Changing an antibody against a bacterial coiled coil

The target is a bacterial coiled coil domain-containing protein: MGKKEDYVEKLATQLKLFGTRLDELKMRTENEAQEHKTRLLREISDLNAKRLDAQLNLHRLKETSGEVWETLVTGMDKAWGEMKDALHEVGEKFRQPR

The starting binder is an antibody Fv: VH: QVQLQQSRAELARPGASVKMSCKASGYTFTVAFIQWVKQRPGQALEWIGYIILGAGYTKNNQKFKDKATLTADKSSSTAYMQLSSLTSDDSAVYYCARIQRGLAYWGQGTTLTVSS VL: DIVLTQSPAILSVTPGDSVSLSCRASQSVDSFLHWYQQRSHESPRLLITYAYNLVSGIPSRFSGNGSGTDFTLNINSVETEDFGMYFCQQVYGDTLTFGGGTKLEIK

Predicted structure:
């Protein structure tokens, strides 16, 4: 199987899992105080927009090849890394200080 | 802070060509989607196409395939649009816009007037 | 091309009213639809991405919903600064088309 098809399938799966994690975090906000809940929901919404951007860009990537493809993959990998880091940081904000 | 600065208003004769610019500033980014939009006075927004600055990849509305040519200079983070074979129908405000990561930045618009 | 039909073309309201603006696509665009506001002589301003994601800095009185072909922009308790044009744009298809717009004006 080609490297392009493997990349697309892998990232599509990871974006689906990312979306599932955002849904879980959204549900957990119900256990938070109102101002903290409002702030967390905004951050989750921002991450969801980034996930949808990535899905759209992945769809557009399928139409490219060669050096254009390689350039777009490099940018997508960077964006994905930033998204994973941001998701982790948001998840950490649910831990209550003692 | 991200900004899109567009080139100055243009006045052109029918049959001529013009080239507009859209300079992105305020952050570094390896890939950016810059779309171009036409709006005639009192009318709806009309999508012309987009260019991916880092890759030079373009996608054009078929309606503008022979009218608009999208290019970029990645060293200056500037997108360009050339309009050819101008007619009075090309008189409009032209916007560049970047929509990425849930954010949108619109240029201030470049007004093109085509008159005989 | 995917055609977006916005209704009504003109919506006249009094400040404080709550309103809903419709955008209907000729074929499914999933959730890949954006909403814009454009005041007279200004560039468009993004309000909502992907049907329902409120853009940072946009007042919470704005909200969006829908998927597939039927989309709604809601404005709860319209304020005087909200008058102007509203456009939807789909970003699913090969051509990223806009709707014809809804003018929100003071009654």
């Amino acid at each position: 199987m080609g490297k392009k098809e493997d990349y697309v399938e892998k990232l599509a799966t990871q974006l689906k899992l990312f979306g599932t994690r955002l849904d879980e975090l959204k549900m957990r906000t119900e256990n938070e105080a109102q101002e903290h809940k409002t702030r967390l929901l905004r951050e989750i919404s921002d991450l969801n927009a980034k996930r949808l951007d990535a899905q759209l860009n992945l769809h557009r990537l399928k139409e490219t090849s060669g050096e254009v493809w390689e350039t777009l993959v490099t940018g997508m990998d960077k964006a994905w890394g930033e998204m994973k880091d941001a998701l982790h940081e948001v998840g950490e904000k649910f831990r209550q200080p003692r | 802070q991200v900004q899109l600065q567009q080139s100055r208003a243009e006045l052109a004769r029918p049959g001529a060509s013009v080239k507009m610019s859209c300079k992105a500033s305020g952050y570094t980014f390896t890939v950016a989607f810059i779309q171009w939009v036409k709006q005639r006075p009192g009318q709806a927004l009309e999508w012309i196409g987009y260019i991916i600055l880092g890759a030079g990849y373009t996608k054009n509305n078929q309606k503008f395939k022979d009218k608009a040519t999208l290019t970029a200079d990645k060293s200056s983070s500037t997108a360009y649009m050339q309009l050819s074979s101008l007619t009075s129908d090309d008189s409009a405000v032209y916007y560049c816009a970047r929509i990425q990561r849930g954010l949108a930045y619109w240029g201030q618009g470049t007004t093109l007037t085509v008159s005989s | 091309d995917i055609v977006l039909t916005q209704s009504p073309a003109i919506l006249s309201v009094t400040p404080g009213d709550s309103v809903s603006l419709s955008c209907r696509a000729s074929q499914s665009v999933d959730s890949f639809l954006h909403w814009y506001q454009q005041r007279s002589h200004e560039s468009p301003r993004l309000l909502i991405t992907y049907a329902y994601n409120l853009v940072s800095g946009i007042p919470s009185r704005f909200s969006g919903n829908g998927s597939g072909t039927d989309f709604t922009l809601n404005i709860n308790s319209v304020e005087t600064e909200d008058f102007g044009m509203y456009f939807c744009q789909q970003v699913y298809g090969d051509t990223l088309t806009f709707g014809g717009g809804t003018k929100l004006e003071i009654k």

The site is mostly helical and runs from target R42 to E82. Numbering is sequential along each chain, and binder residues carry the label VH or VL. At the start, VL covers the stretch from S45 to L56, VH covers R60 to L72, and VH R101 reaches both D53 and E82. Every structure and outcome here is a computed prediction, untested by experiment. Each variant is compared with the best design so far, the reference.

We begin with VH Y50→R/VL L96→H. Both original residues graze target R60. By the model, this variant is far less likely to bind, and it has no reliable placement. An arginine beside R60 may be repelled, though the histidine could share the blame.

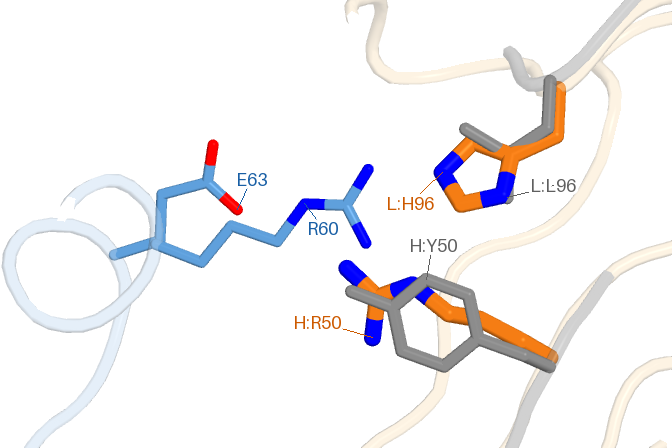
VH Y50→R/VL L96→H near target R60 and E63, with old side chains gray, new ones orange and target residues blue. The close-ups each come from a single predicted structure, whose polar contacts are dashed; the text goes by what most predictions agree on, which may be fewer bonds.

Next is VL Y50→W. The tyrosine lies against target L52 and D53 and hydrogen-bonds to D53. The prediction stays about level. Tryptophan contacts L52, Q55 and L56 and bonds to the L52 backbone, and the pose shifts. VH K59 gains a salt bridge to E63 while VH R101 loses its bridge to E82, so gains and losses may cancel.

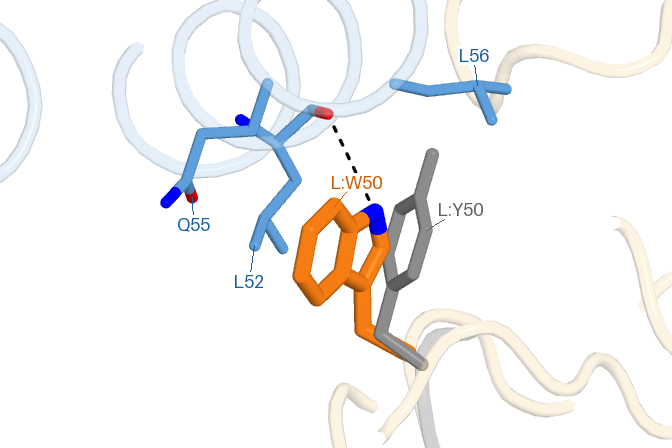
VL Y50→W with target L52, Q55 and L56, the old binder overlaid on the new pose.

VL L96→Y replaces the leucine that brushes target R60. Predicted binding is essentially unchanged. The tyrosine hydrogen-bonds to R60, but an exposed arginine already bonds well with water, which may explain the lack of benefit.

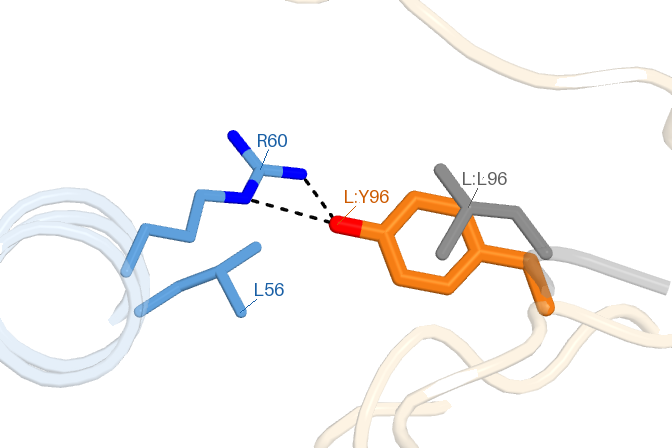
VL L96→Y with target L56 and R60.

VH F29→S/VL L96→Y repeats that change and also replaces a phenylalanine with no stable target contact. Again the modelled interface holds level. The bond to R60 returns, VH V31 settles against L72, and the serine stays clear of the target.

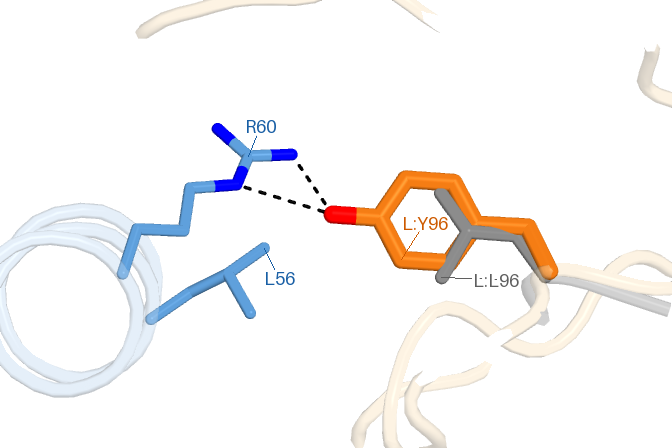
VL L96→Y in this paired variant, with target L56 and R60.

With VL Y50→R we return to the tyrosine over target L52 and D53. This is predicted to weaken binding severely, and the model cannot place the antibody with confidence. One might expect a salt bridge to D53, but the position seems to need a broad aromatic face, which tyrosine and tryptophan both supply.

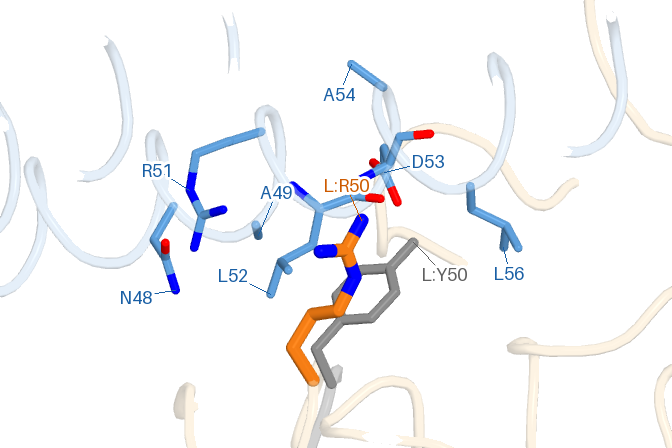
VL Y50→R overlaid on the earlier pose, with target N48, A49, R51, L52, D53, A54 and L56.

Consider VL V91→Y/L96→E. The valine rests on target L56, and the leucine lightly meets R60. The variant comes out far behind in the prediction, with no dependable pose. Tyrosine may crowd L56, or glutamate may be poorly accommodated despite the nearby positive charge. The pair cannot tell us which.

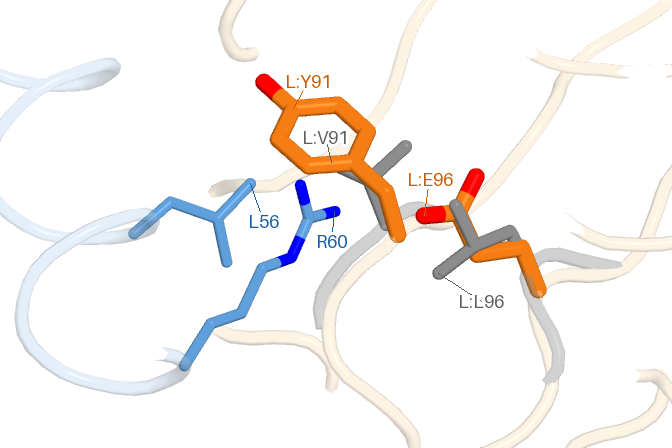
VL V91→Y/L96→E overlaid on the earlier pose, with target L56 and R60.

Now take VH V31→I/VL V55→I. The VH valine skims target T71, L72 and G75, while the VL valine has no lasting contact. The modelled interface improves, and this becomes the reference. VH I31 sits against L72 and G75, VL I55 grazes R42, and VH K59 forms a salt bridge with E63. VL F32 and Y50 also extend their contacts to L52 and A49, respectively. The fit may be closer overall, but neither change can claim the credit alone.

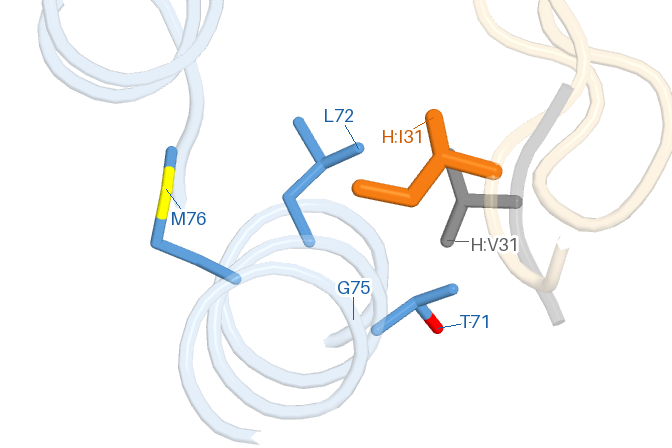
VH V31→I with target T71, L72, G75 and M76.

In VH F33→Y/VL N53→T, the phenylalanine starts against target R60, and the asparagine bonds to S45 and contacts A49. The prediction shows little difference. The tyrosine keeps the R60 contact, while the threonine makes no consistent contact. VH R101 gains A49 but loses A79 and its bridge to E82. We keep the reference.

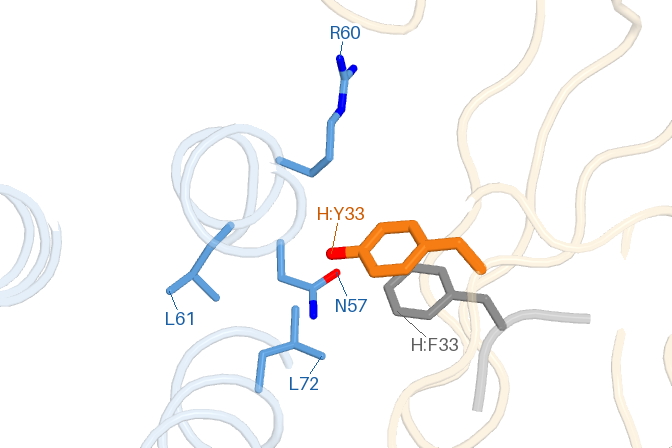
VH F33→Y with target N57, R60, L61 and L72.

VL Y52→F/L96→R alters a tyrosine bonded to target N48 and the leucine at the edge of R60. This is expected to hurt. Phenylalanine, lacking the hydroxyl, only brushes N48, and the new arginine brings positive charge close to R60. Repulsion is a plausible cause, although the changes are not separated.

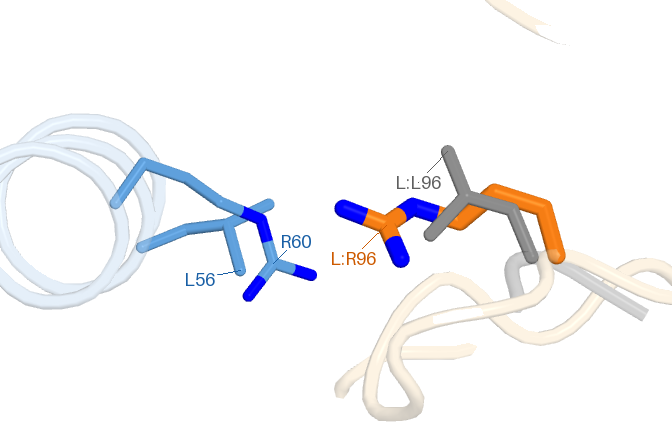
VL L96→R with target L56 and R60.

Then comes VL S31→E/Y52→E. The serine has no regular target contact, and the tyrosine is the one bonded to N48. The variant comes out ahead in the prediction and takes over as the reference. VL E31 just reaches L52, and VL E52 holds no contact, so the N48 bond appears dispensable. The contacts do not explain the gain, though added negative charge might suit the nearby basic residues of the target.

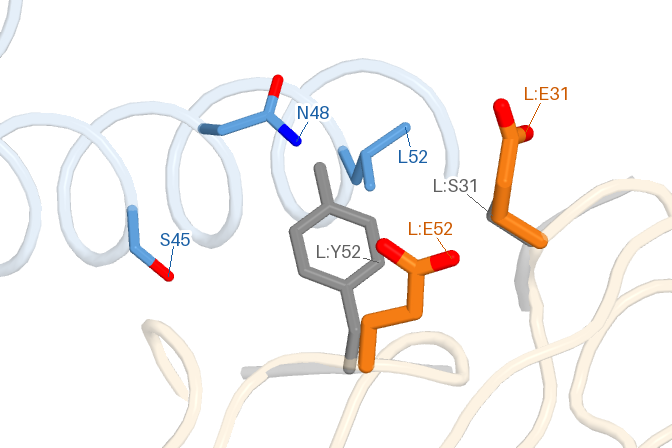
VL S31→E/Y52→E with target S45, N48 and L52.

VL Y92→Q/L96→W replaces a tyrosine that skims target L56 and H59, and the leucine, which now rests against R60. The modelled interface deteriorates. Glutamine loses touch with the target, while tryptophan keeps the R60 contact. Either the lost ring at VL 92 or the extra bulk at VL 96 could be responsible.

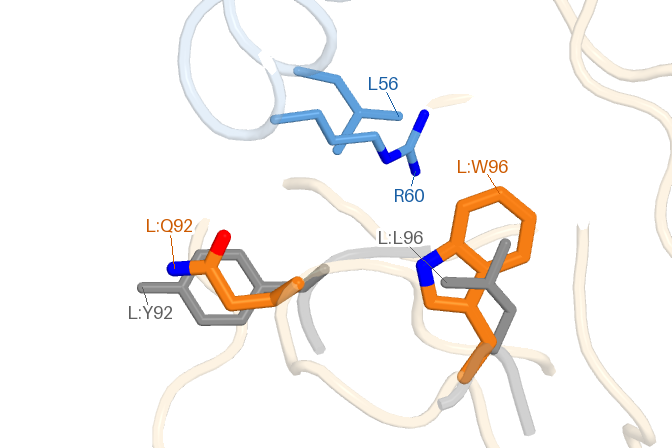
VL Y92→Q/L96→W with target L56 and R60.

In VL N53→K/V91→S, the starting points are the asparagine at target S45 and A49 and the valine on L56. Binding becomes much less likely by the model, which finds no trustworthy pose. Serine would remove a hydrophobic contact, and lysine may be too long for its spot. Both variants that alter VL V91 fare badly, but each carries a second change.

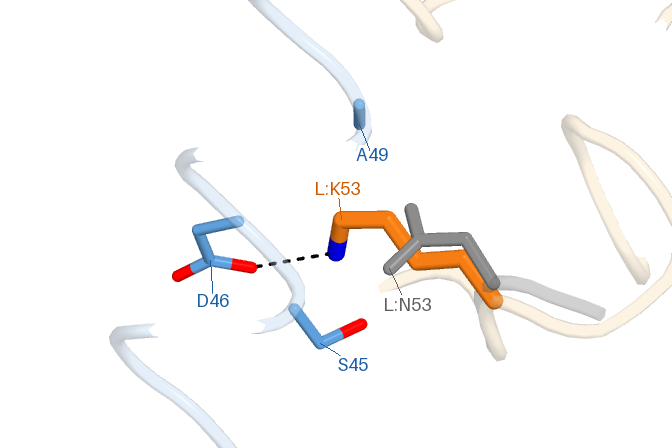
VL N53→K with target S45, D46 and A49.

We move to VH T30→S/VL F32→Y. The threonine has no persistent contact, and the phenylalanine covers target L52 and L56. This is expected neither to help nor to hurt. Tyrosine keeps both leucine contacts and adds a hydrogen bond to Q55, while the serine remains off the target. The ring seems to matter more than the added bond.

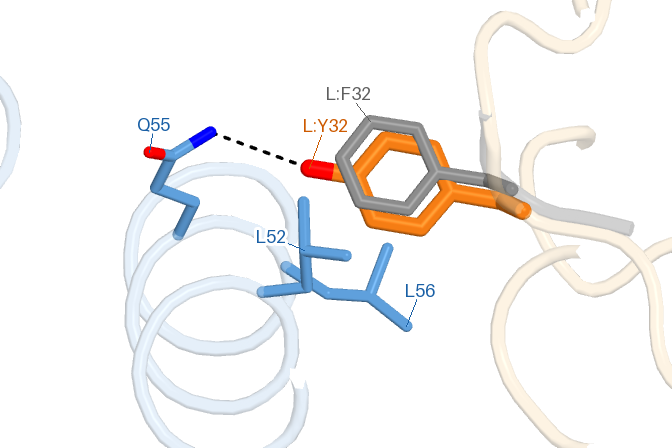
VL F32→Y with target L52, Q55 and L56.

VH Y50→K changes a tyrosine that now lies against target R60. It is predicted to weaken binding. The lysine puts like charge beside R60, and VH F33, A55 and Y57 lose their contacts with N57, L72 and T64, respectively. As with the earlier arginine here, the likely problem is trading a ring for a positive charge.

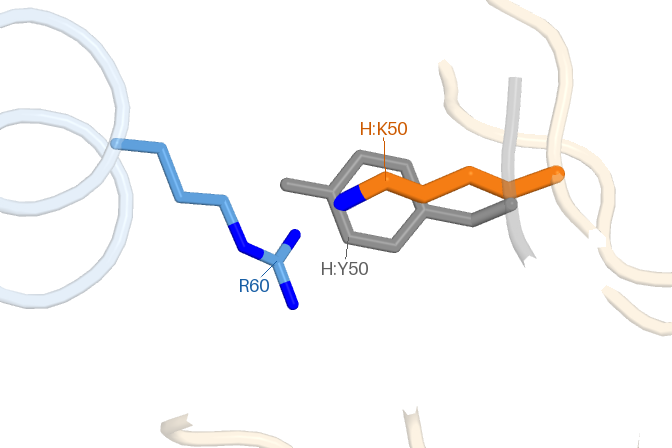
VH Y50→K with target R60.

VH I31→V reverses an earlier change, at the isoleucine contacting target L72 and G75. The prediction hardly moves, and the reference stays. Valine keeps L72 and gives up G75. The extra methylene seems to contribute little in this background, so we should hesitate to credit it with the earlier gain.

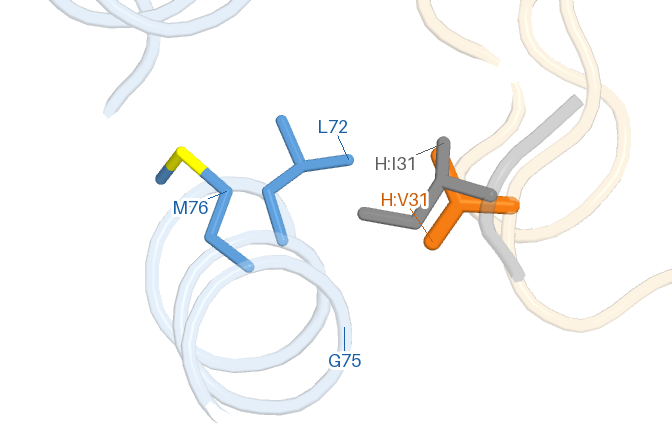
VH I31→V with target L72, G75 and M76.

VL N53→T, this time alone, replaces the asparagine that bonds to target S45 and contacts A49. It is predicted to strengthen binding and becomes the reference. Threonine bonds to both the side chain and the backbone of S45 and keeps A49, suggesting that a short hydroxyl side chain fits closely against this helix. It made no such bonds alongside VH F33→Y, before the glutamates arrived, so its value probably depends on context.

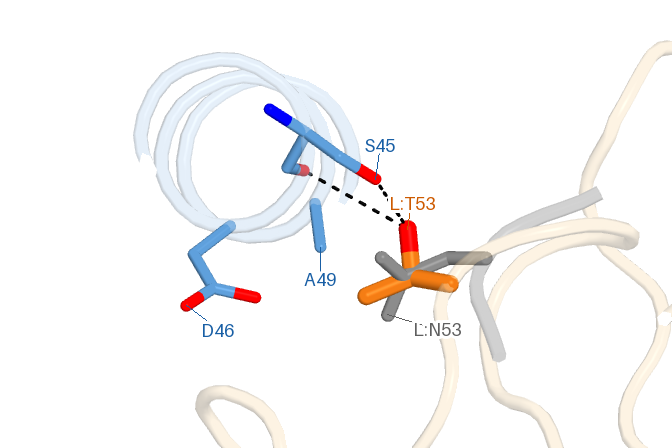
VL N53→T with target S45, D46 and A49.

That variant is the best overall, carrying VH V31→I and VL S31→E/Y52→E/N53→T/V55→I. It comes out far ahead of the start in the prediction, though confidence in its modelled interface is only moderate.

Its sequence is: VH: QVQLQQSRAELARPGASVKMSCKASGYTFTIAFIQWVKQRPGQALEWIGYIILGAGYTKNNQKFKDKATLTADKSSSTAYMQLSSLTSDDSAVYYCARIQRGLAYWGQGTTLTVSS VL: DIVLTQSPAILSVTPGDSVSLSCRASQSVDEFLHWYQQRSHESPRLLITYAETLISGIPSRFSGNGSGTDFTLNINSVETEDFGMYFCQQVYGDTLTFGGGTKLEIK

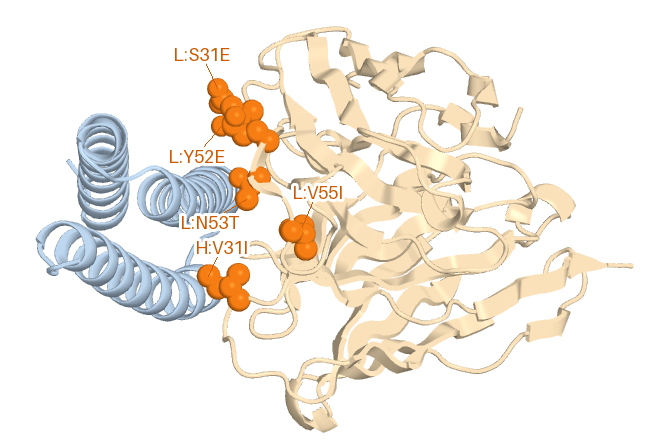
The final complex, with the target pale blue, the binder pale orange and side chains that differ from the start as orange spheres.

So what does this target want? The predictions favor hydrophobic cover for its leucines. Target L52 and L56 are met by aromatic rings at VL 32 and VL 50 and by the compact VL V91. Target L72 takes isoleucine or valine at VH 31, together with VH I52 and A55, while VH Y57 covers T64 and V68 nearby.

Among the polar contacts, the favored design has threonine at VL 53 for S45, and VH R101 reaching D53 and E82. Glutamates at VL 31 and VL 52 are favored as a pair. Around R60, the predictions support tyrosine at VH 50 and leucine or tyrosine at VL 96. They argue against positive charge beside R60, against arginine at VL 50 and, more tentatively, against replacing VL V91. An added hydrogen bond alone does not reliably improve predicted binding.